Designing a nanobody against a hydrogenase maturation protease

The target is a bacterial hydrogenase maturation protease.

Target sequence: MILIIAYGNSLRRDDGAGLVLAEVLERVWKDRRLEVHLESVHQLTPELAETIAGEQVSAVVFVDTRVVDPGVDNLKVQTRPLPPPENPSASMGHHVSPEVLMAYARYLYHKTPPAWLVTAPGVDFDHGEGLSQVALHALSGVPDFLRSLPCDWPLGPSRE

The site spans two helical stretches and neighbouring loops, where hydrophobic side chains lie beside charged ones. The binder is a 125-residue nanobody that reaches it through the CDR1 and CDR3 loops.

Starting nanobody: QVQLVESGGGSVQAGGSLRLSCAASGSISSIDAMGWFRQAPGKEREGVAALNTGLDETYYANSVKGRFTVSLDNAKNTVYLQMNSLKPEDTALYYCAAGMTLSYFGNPIIVYVYWGQGTQVTVSA

Here is the predicted structure of the unmutated complex.
């Protein structure tokens, strides 16, 4: 099963682009007959580490908005792997990140599924309804984004 | 793996009619919106007409209301655009698009994630 964890903060920004991207990913993967679960939250919390550590979780995909300058930055959906979980004492900050959650899953539950961060571009974080044209255009590229990756991503080439 | 294939474009004189077709195939179970967009040279792409079964709504651009009609054949997964009383300003590349109704801070939005290659419509004065 692919676990998608999408998070977005504030009503006044393109900060919702990651939440929408996660819904698009969920539906596209379900159409491909993949087992997917989506957790959409306003902010990451430590309790998500138990969800990440579930026996059925084969990969974790965190989805967020990336602030971009459309004159200079890449305006496409991007992904990067998360590094292996660090020692929990090294990750004892006062805010929860994807890296901290993966460390909690390792420390508290002895589970280290592969993890990825996927980001949608955002350019408009002021008050207003809807997504910017930059964000919407990037979302229309999700099928091409997935085609550019190994066909079994995020589950890896050895999973059947 | 949704594929959209447009047909029915061509050249016509002002006052004439054309009917565009767009057949959808592949994994379409998540699709609840289908519609038509157009882009004239030097202009931004604009929405023309759409059907949204997720919102139970039909949309028309003000410039085409009363002249264009969008319809859907669910059995064939085909959306049609009947274009009547065509004007030279309707000249554009017409794209079929398919998408989904998603939630955005408690409000519905439509995200068109699948696009056809487009079919040219040319209206002579």
């Amino acid at each position: 099963m692919i676990l998608i964890i999408a998070y977005g903060n504030s009503l006044r920004r393109d900060d919702g682009a990651g939440l929408v991207l996660a819904e698009v990913l969920e539906r596209v993967w379900k159409d491909r007959r993949l087992e997917v679960h989506l957790e959409s939250v306003h902010q990451l919390t430590p309790e998500l580490a138990e969800t990440i550590a579930g026996e059925q979780v084969s990969a974790v995909v965190f989805v967020d908005t990336r602030v971009v300058d459309p004159g200079v930055d890449n305006l496409k959906v991007q992904t990067r792997p998360l590094p292996p979980p660090e020692n929990p004492s090294a990750s004892m900050g006062h805010h929860v990140s994807p890296e901290v959650l993966m460390a909690y899953a390792r420390y508290l539950y002895h589970k280290t599924p592969p993890a990825w961060l996927v980001t949608a571009p955002g350019v408009d974080f002021d008050h207003g309804e809807g997504l910017s044209q930059v964000a919407l255009h990037a979302l229309s590229g999700v099928p091409d984004f997935l085609r550019s990756l190994p066909c079994d991503w995020p589950l890896g080439p050895s999973r059947e | 793996q949704v594929q959209l294939v447009e047909s029915g474009g061509g050249s016509v004189q002002a006052g004439g009619s054309l009917r565009l077709s767009c057949a959808a195939s592949g994994s379409i179970s998540s699709i609840d919106a289908m519609g038509w967009f157009r882009q004239a040279p030097g202009k931004e792409r604009e929405g023309v007409a759409a059907l949204n079964t997720g919102l139970d709504e039909t949309y028309y651009a003000n410039s085409v209301k009363g002249r264009f009609t969008v319809s859907l054949d669910n059995a064939k997964n085909t959306v049609y655009l009947q274009m009547n009383s065509l004007k030279p300003e309707d000249t554009a590349l017409y794209y079929c698009a398919a998408g989904m109704t998603l939630s955005y801070f408690g409000n519905p939005i439509i995200v068109y994630v699948y696009w056809g290659q487009g079919t040219q419509v040319t209206v002579s004065a």

Numbering is sequential along each chain and follows no antibody scheme. All structures and binding effects here are computed rather than measured. Each mutant carries substitutions in the nanobody and is compared with its parent, the best design so far.

1. Met100 in CDR3 rests against target Val24 and Arg27. What is the binding consequence of arginine in place of Met100? Prediction: a steep decline. No reliable bound arrangement emerges, possibly because a positive charge suits neither the valine nor the like-charged arginine. The parent stays.

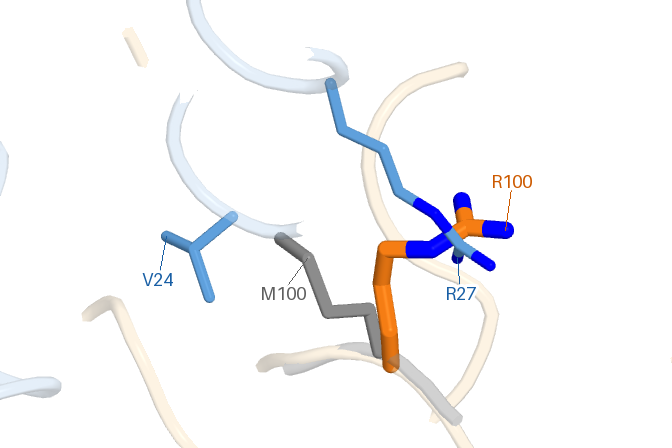
Arginine in place of Met100, overlaid on the parent's pose near target Val24 and Arg27, with the old side chain gray, the new orange and target residues blue. Only one of the repeated predictions is pictured each time, with dashes for its possible hydrogen bonds; only those that persist from model to model count as bonds in the text.

2. Tyr104 in CDR3 hydrogen-bonds to the target's Arg13 backbone and touches its Gly16, Val20, Gly130 and Leu131. Does leucine in place of Tyr104 damage binding? Prediction: it doesn't; binding improves. Leucine meets target Leu19 and Val20. Its hydrophobic fit may outweigh losing both the tyrosine's hydrogen bond and one from binder Ser103 to target Glu23. This becomes the parent.

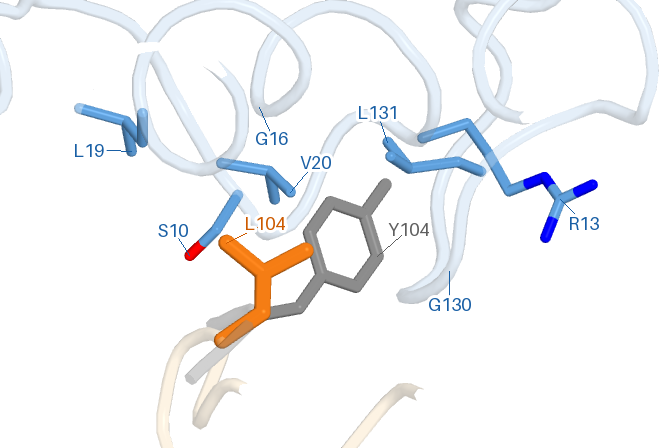
Leucine in place of Tyr104, near target Arg13, Gly16, Leu19 and Val20.

3. In CDR3, Leu102 touches target Val20, Glu23 and Arg27, Phe105 touches target Ser10, and Tyr114 target Pro143. Would arginine in place of Leu102, tyrosine in place of Phe105 and threonine in place of Tyr114 improve on the parent? Prediction: no, a major setback. No convincing complex forms. Repulsion between binder Arg102 and target Arg27 is plausible, but no substitution is isolated.

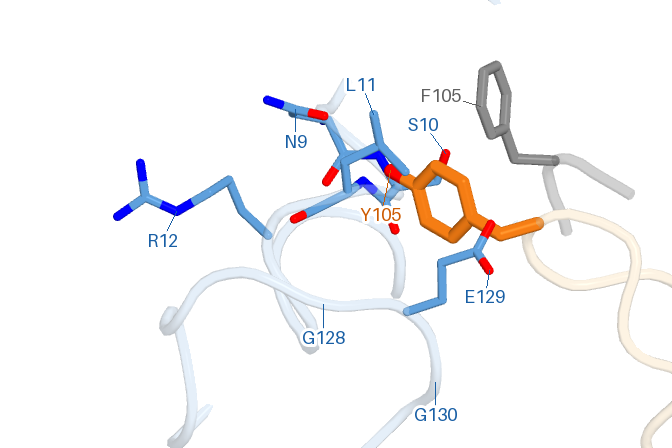
Tyrosine in place of Phe105, overlaid on the parent's pose near target Ser10, Leu11 and Glu129.

4. Ser103 in CDR3 now has no lasting target contact. What does aspartate in place of Ser103 mean for binding? Prediction: a decline. Aspartate finds no partner either, while binder Asp32 gains a salt bridge to target Arg27. The contacts don't explain the loss.

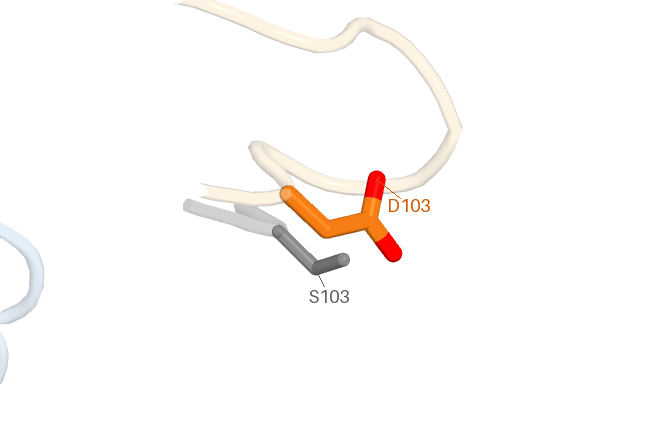
Aspartate in place of Ser103, with no target residue close enough to draw.

5. Phe105 leans on target Ser10. Does glycine in place of Phe105 harm binding? Prediction: it doesn't; binding improves. Glycine only grazes that serine, but binder Ser103 regains its backbone hydrogen bond to target Glu23. Binder Leu104 trades target Leu19 for Gly16 and Gly130, and binder Val111 leaves target Val24. Added flexibility may let the loop settle better. Gly105 is kept.

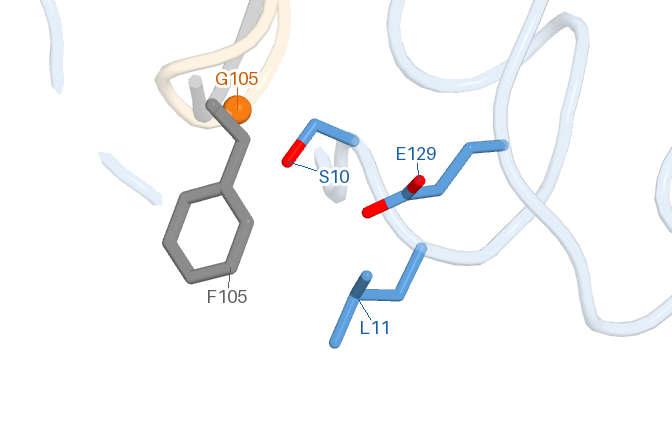
Glycine in place of Phe105, near target Ser10, Leu11 and Glu129.

6. Ser30 in CDR1 touches target Arg27 and hydrogen-bonds to target Asp31, while Val113 in CDR3 touches target Pro143. Would leucine in place of both Ser30 and Val113 improve on the parent? Prediction: yes, an improvement. Leu30 lies against target Arg27, Val28 and Asp31, and Leu113 spans target Val24, Ser140 and Pro143. Binder Ser27 gains a hydrogen bond to target Asp31. Either leucine may help by burying more surface, and both are carried forward.

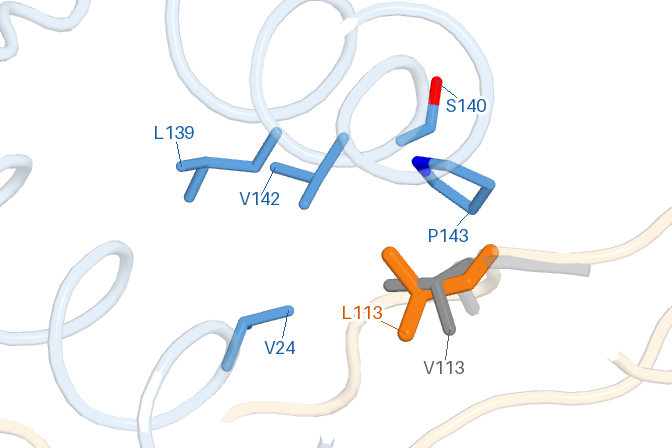
Leucine in place of Val113, near target Val24, Ser140 and Pro143.

7. Leu102 contacts target Val20, Glu23 and Arg27. What is the binding consequence of isoleucine in place of Leu102? Prediction: essentially none. Isoleucine keeps the first two contacts, though binder Ser103 loses its hydrogen bond and binder Ile109 leaves target Leu136. Similar size and hydrophobicity probably suffice. The parent stays.

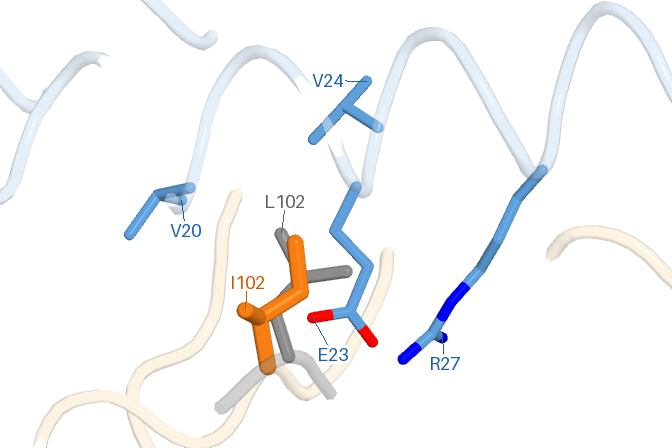
Isoleucine in place of Leu102, near target Val20, Glu23, Val24 and Arg27.

8. Met100 touches target Val24 and Arg27, Thr101 makes a backbone hydrogen bond with that arginine, and Leu102 touches target Val20, Glu23 and Arg27. Does leucine in place of Met100, with isoleucine in place of both Thr101 and Leu102, damage binding? Prediction: it doesn't; binding improves. Leu100 keeps methionine's partners, Ile101 loses the hydrogen bond, and Ile102 exchanges target Arg27 for Val24. Binder Ser29 gains a backbone hydrogen bond to target Arg27. The valines may be better covered, although Ile102 alone brings no predicted gain. All three are kept.

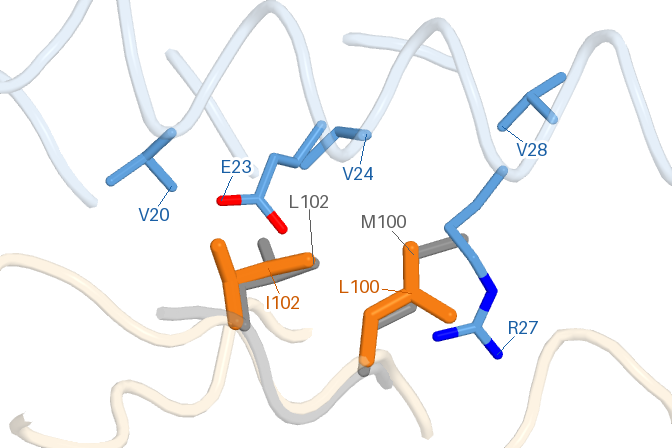
Isoleucine in place of Leu102 and leucine in place of Met100, near target Val20, Val24 and Arg27.

9. In CDR3, Val111 touches target Val24 and Leu139, Leu113 spans target Val24, Ser140 and Pro143, and Tyr114 meets that proline. Would tyrosine in place of Val111, glycine in place of Leu113 and phenylalanine in place of Tyr114 improve on the parent? Prediction: no, a large setback. Tyr111 and Phe114 retain the old contacts, and Tyr111 adds a hydrogen bond to the target's Leu139 backbone. Gly113 scarcely reaches the target, making lost packing there a likely cause.

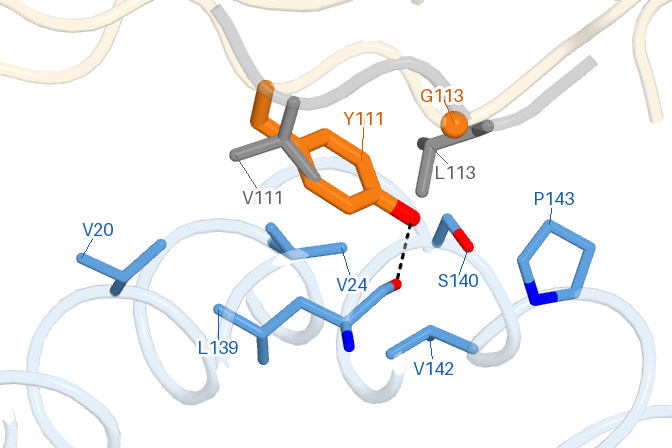
Tyrosine in place of Val111 and glycine in place of Leu113, near target Val24, Leu139 and Pro143.

10. Leu100 covers target Val24 and Arg27, while Ile101 just brushes that arginine. What follows for binding from aspartate in place of Leu100 and leucine in place of Ile101? Prediction: a sharp decline. Leu101 remains peripheral. Asp100 forms a salt bridge with target Arg27 but abandons the valine, suggesting that charge pairing cannot repay lost hydrophobic contact.

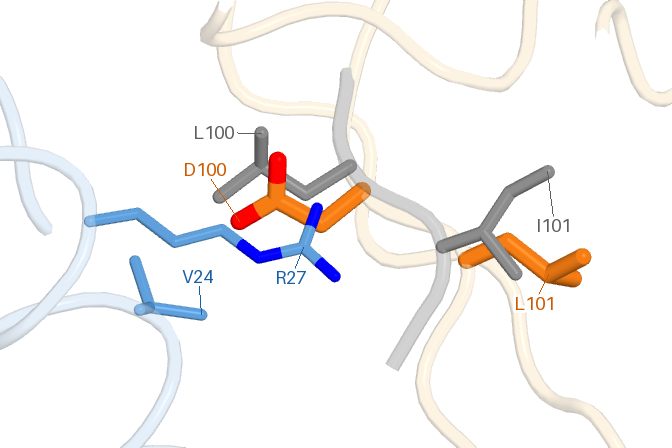
Aspartate in place of Leu100 and leucine in place of Ile101, near target Val24 and Arg27.

11. Asp32 in CDR1 forms a salt bridge with target Arg27, Tyr112 in CDR3 grazes target Ser140, and Tyr114 meets target Pro143. Do glutamine in place of Asp32, valine in place of Tyr112 and serine in place of Tyr114 damage binding? Prediction: they do; binding suffers. Gln32 hydrogen-bonds to the arginine, and Val112 makes a backbone hydrogen bond with target Ser140. Ser114 disengages, and binder Leu113 loses target Val24 and Ser140. The missing salt bridge and reduced packing may both contribute.

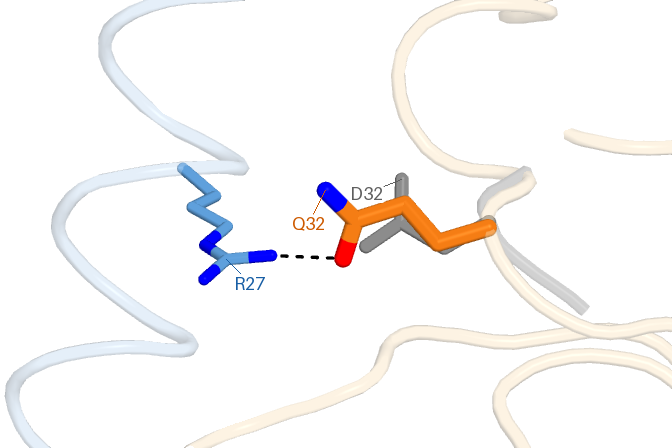
Glutamine in place of Asp32, near target Arg27.

12. Leu113 bridges target Val24, Ser140 and Pro143. Would valine in place of Leu113 improve on the parent? Prediction: no, a setback. Valine reaches only the proline. This lone substitution suggests that leucine's extra length matters because it engages both helical stretches.

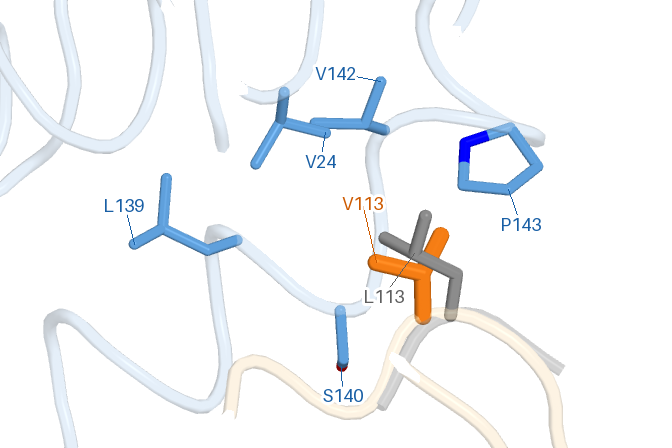
Valine in place of Leu113, near target Val24, Ser140 and Pro143.

13. Ser27 in CDR1 hydrogen-bonds to target Asp31, Leu30 touches target Arg27 and Asp31, and Tyr112 grazes target Ser140. How does binding respond to lysine in place of Ser27, arginine in place of Leu30 and serine in place of Tyr112? Prediction: a steep decline. Both positive residues touch target Asp31, Arg30 through a salt bridge, and Ser112 remains peripheral. Hydrogen bonds from binder positions 27 and 29 disappear, perhaps outweighing the new attraction.

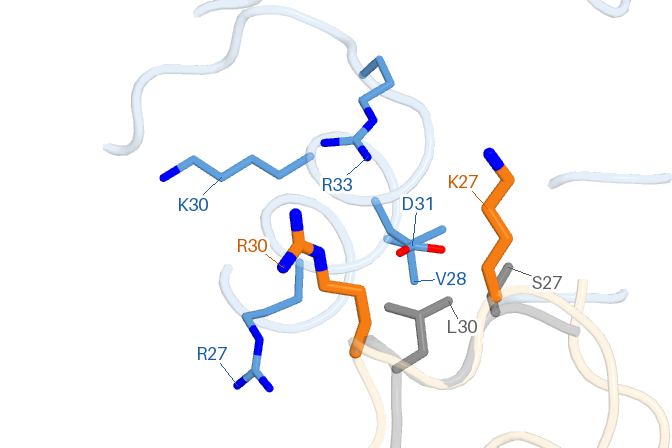
Arginine in place of Leu30 and lysine in place of Ser27, near target Arg27, Lys30 and Asp31.

14. Ile101 only skims target Arg27. Does glutamine in place of Ile101 damage binding? Prediction: it doesn't; binding is stable. Glutamine is similarly detached, which probably explains the tolerance, although binder Leu104 loses target Leu19. The parent stays.

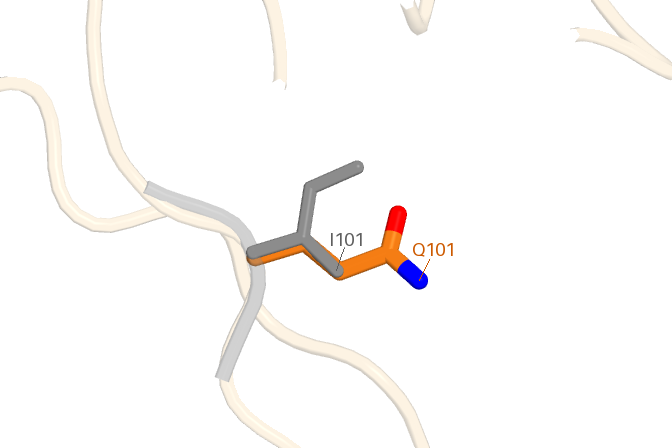
Glutamine in place of Ile101, with no target residue close enough to draw.

15. Leu100 touches target Val24 and Arg27, Ile102 touches target Val20, Glu23 and Val24, and Asn107 in CDR3 hydrogen-bonds to target Glu129. Would aspartate in place of Leu100, valine in place of Ile102 and phenylalanine in place of Asn107 improve on the parent? Prediction: no, a major setback. Asp100 again pairs with target Arg27, and Phe107 lies against target Glu129 and Gly130. Neither Asp100 nor Val102 reaches target Val24, a plausible cause of the loss.

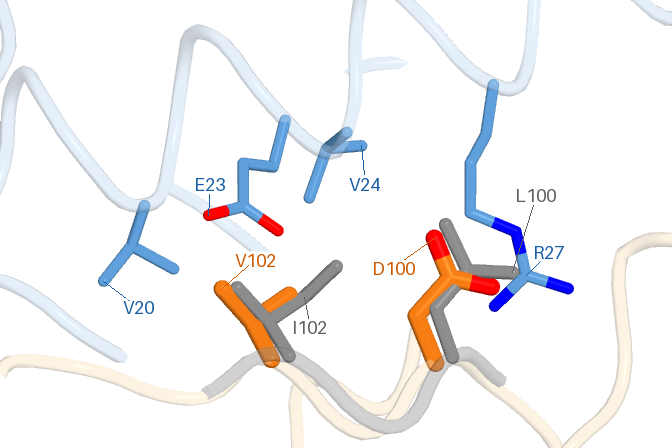
Valine in place of Ile102 and aspartate in place of Leu100, near target Val20, Val24 and Arg27.

16. Ile102 sits against target Val20, Glu23 and Val24. What is the binding consequence of aspartate in place of Ile102? Prediction: a large decline. Aspartate keeps target Val20 but brings its negative charge close to target Glu23, and binder Leu104 loses target Gly16, Val20 and Leu131. Repulsion probably unsettles the loop.

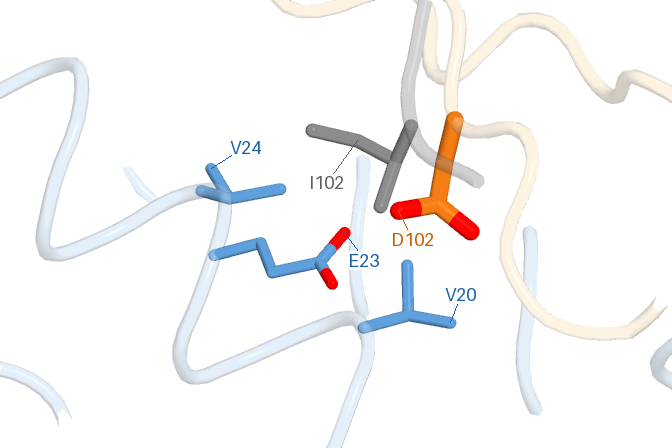
Aspartate in place of Ile102, near target Val20, Glu23 and Val24.

17. Asn107 hydrogen-bonds to target Glu129, and Val111 touches target Val24 and Leu139. Do leucine in place of Asn107 and isoleucine in place of Val111 harm binding? Prediction: they don't; binding holds steady. Leu107 touches the glutamate without a hydrogen bond, while Ile111 adds target Val20. Loss and gain may cancel, and the parent stays.

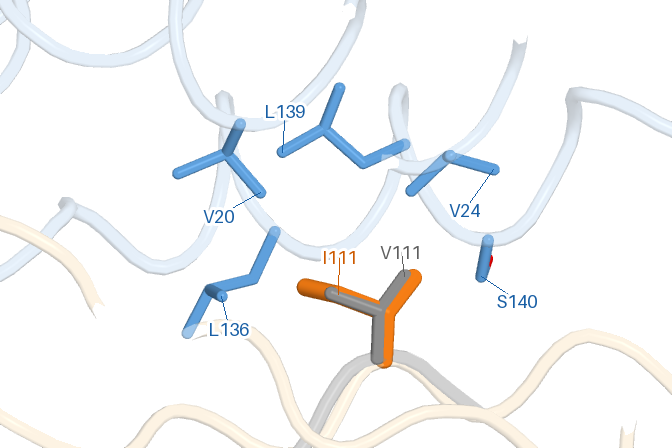
Isoleucine in place of Val111, near target Val20, Val24 and Leu139.

The best design overall is mutant 8, predicted to bind far better than the starting nanobody. It carries Leu30, Leu100, Ile101, Ile102, Leu104, Gly105 and Leu113.

Final nanobody: QVQLVESGGGSVQAGGSLRLSCAASGSISLIDAMGWFRQAPGKEREGVAALNTGLDETYYANSVKGRFTVSLDNAKNTVYLQMNSLKPEDTALYYCAAGLIISLGGNPIIVYLYWGQGTQVTVSA

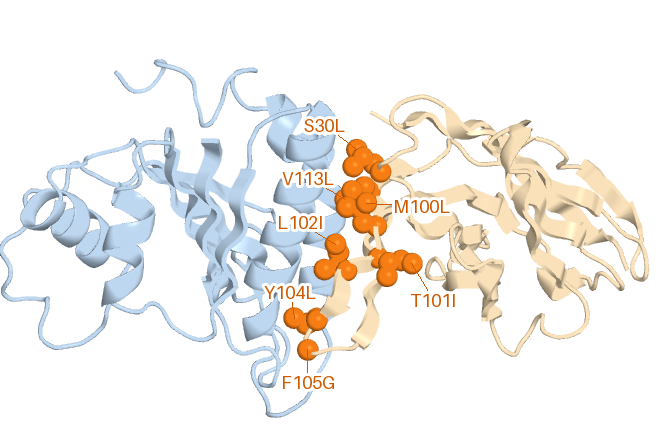
The final complex, with the target pale blue, the binder pale orange and side chains that differ from the start as orange spheres.

The predictions favor aliphatic CDR3 side chains over the target's Val20 and Val24 patch: leucine at binder positions 100, 104 and 113, and isoleucine or leucine at 102, supported by Ile109 and Val111. They prefer glycine to phenylalanine at 105, while 101 accepts isoleucine or glutamine. Around this core, the favored design keeps Tyr114 against target Pro143 and Leu30 against target Arg27 and Asp31, two charged residues that also draw polar contacts from binder Ser27, Ser29 and Asp32.

The predictions disfavor charge at binder positions 100 and 102, aspartate at 103, a shorter side chain at 113 and, less certainly, positive residues at 27 and 30. In these models, a new salt bridge does not rescue a mutant that gives up hydrophobic packing or established hydrogen bonds.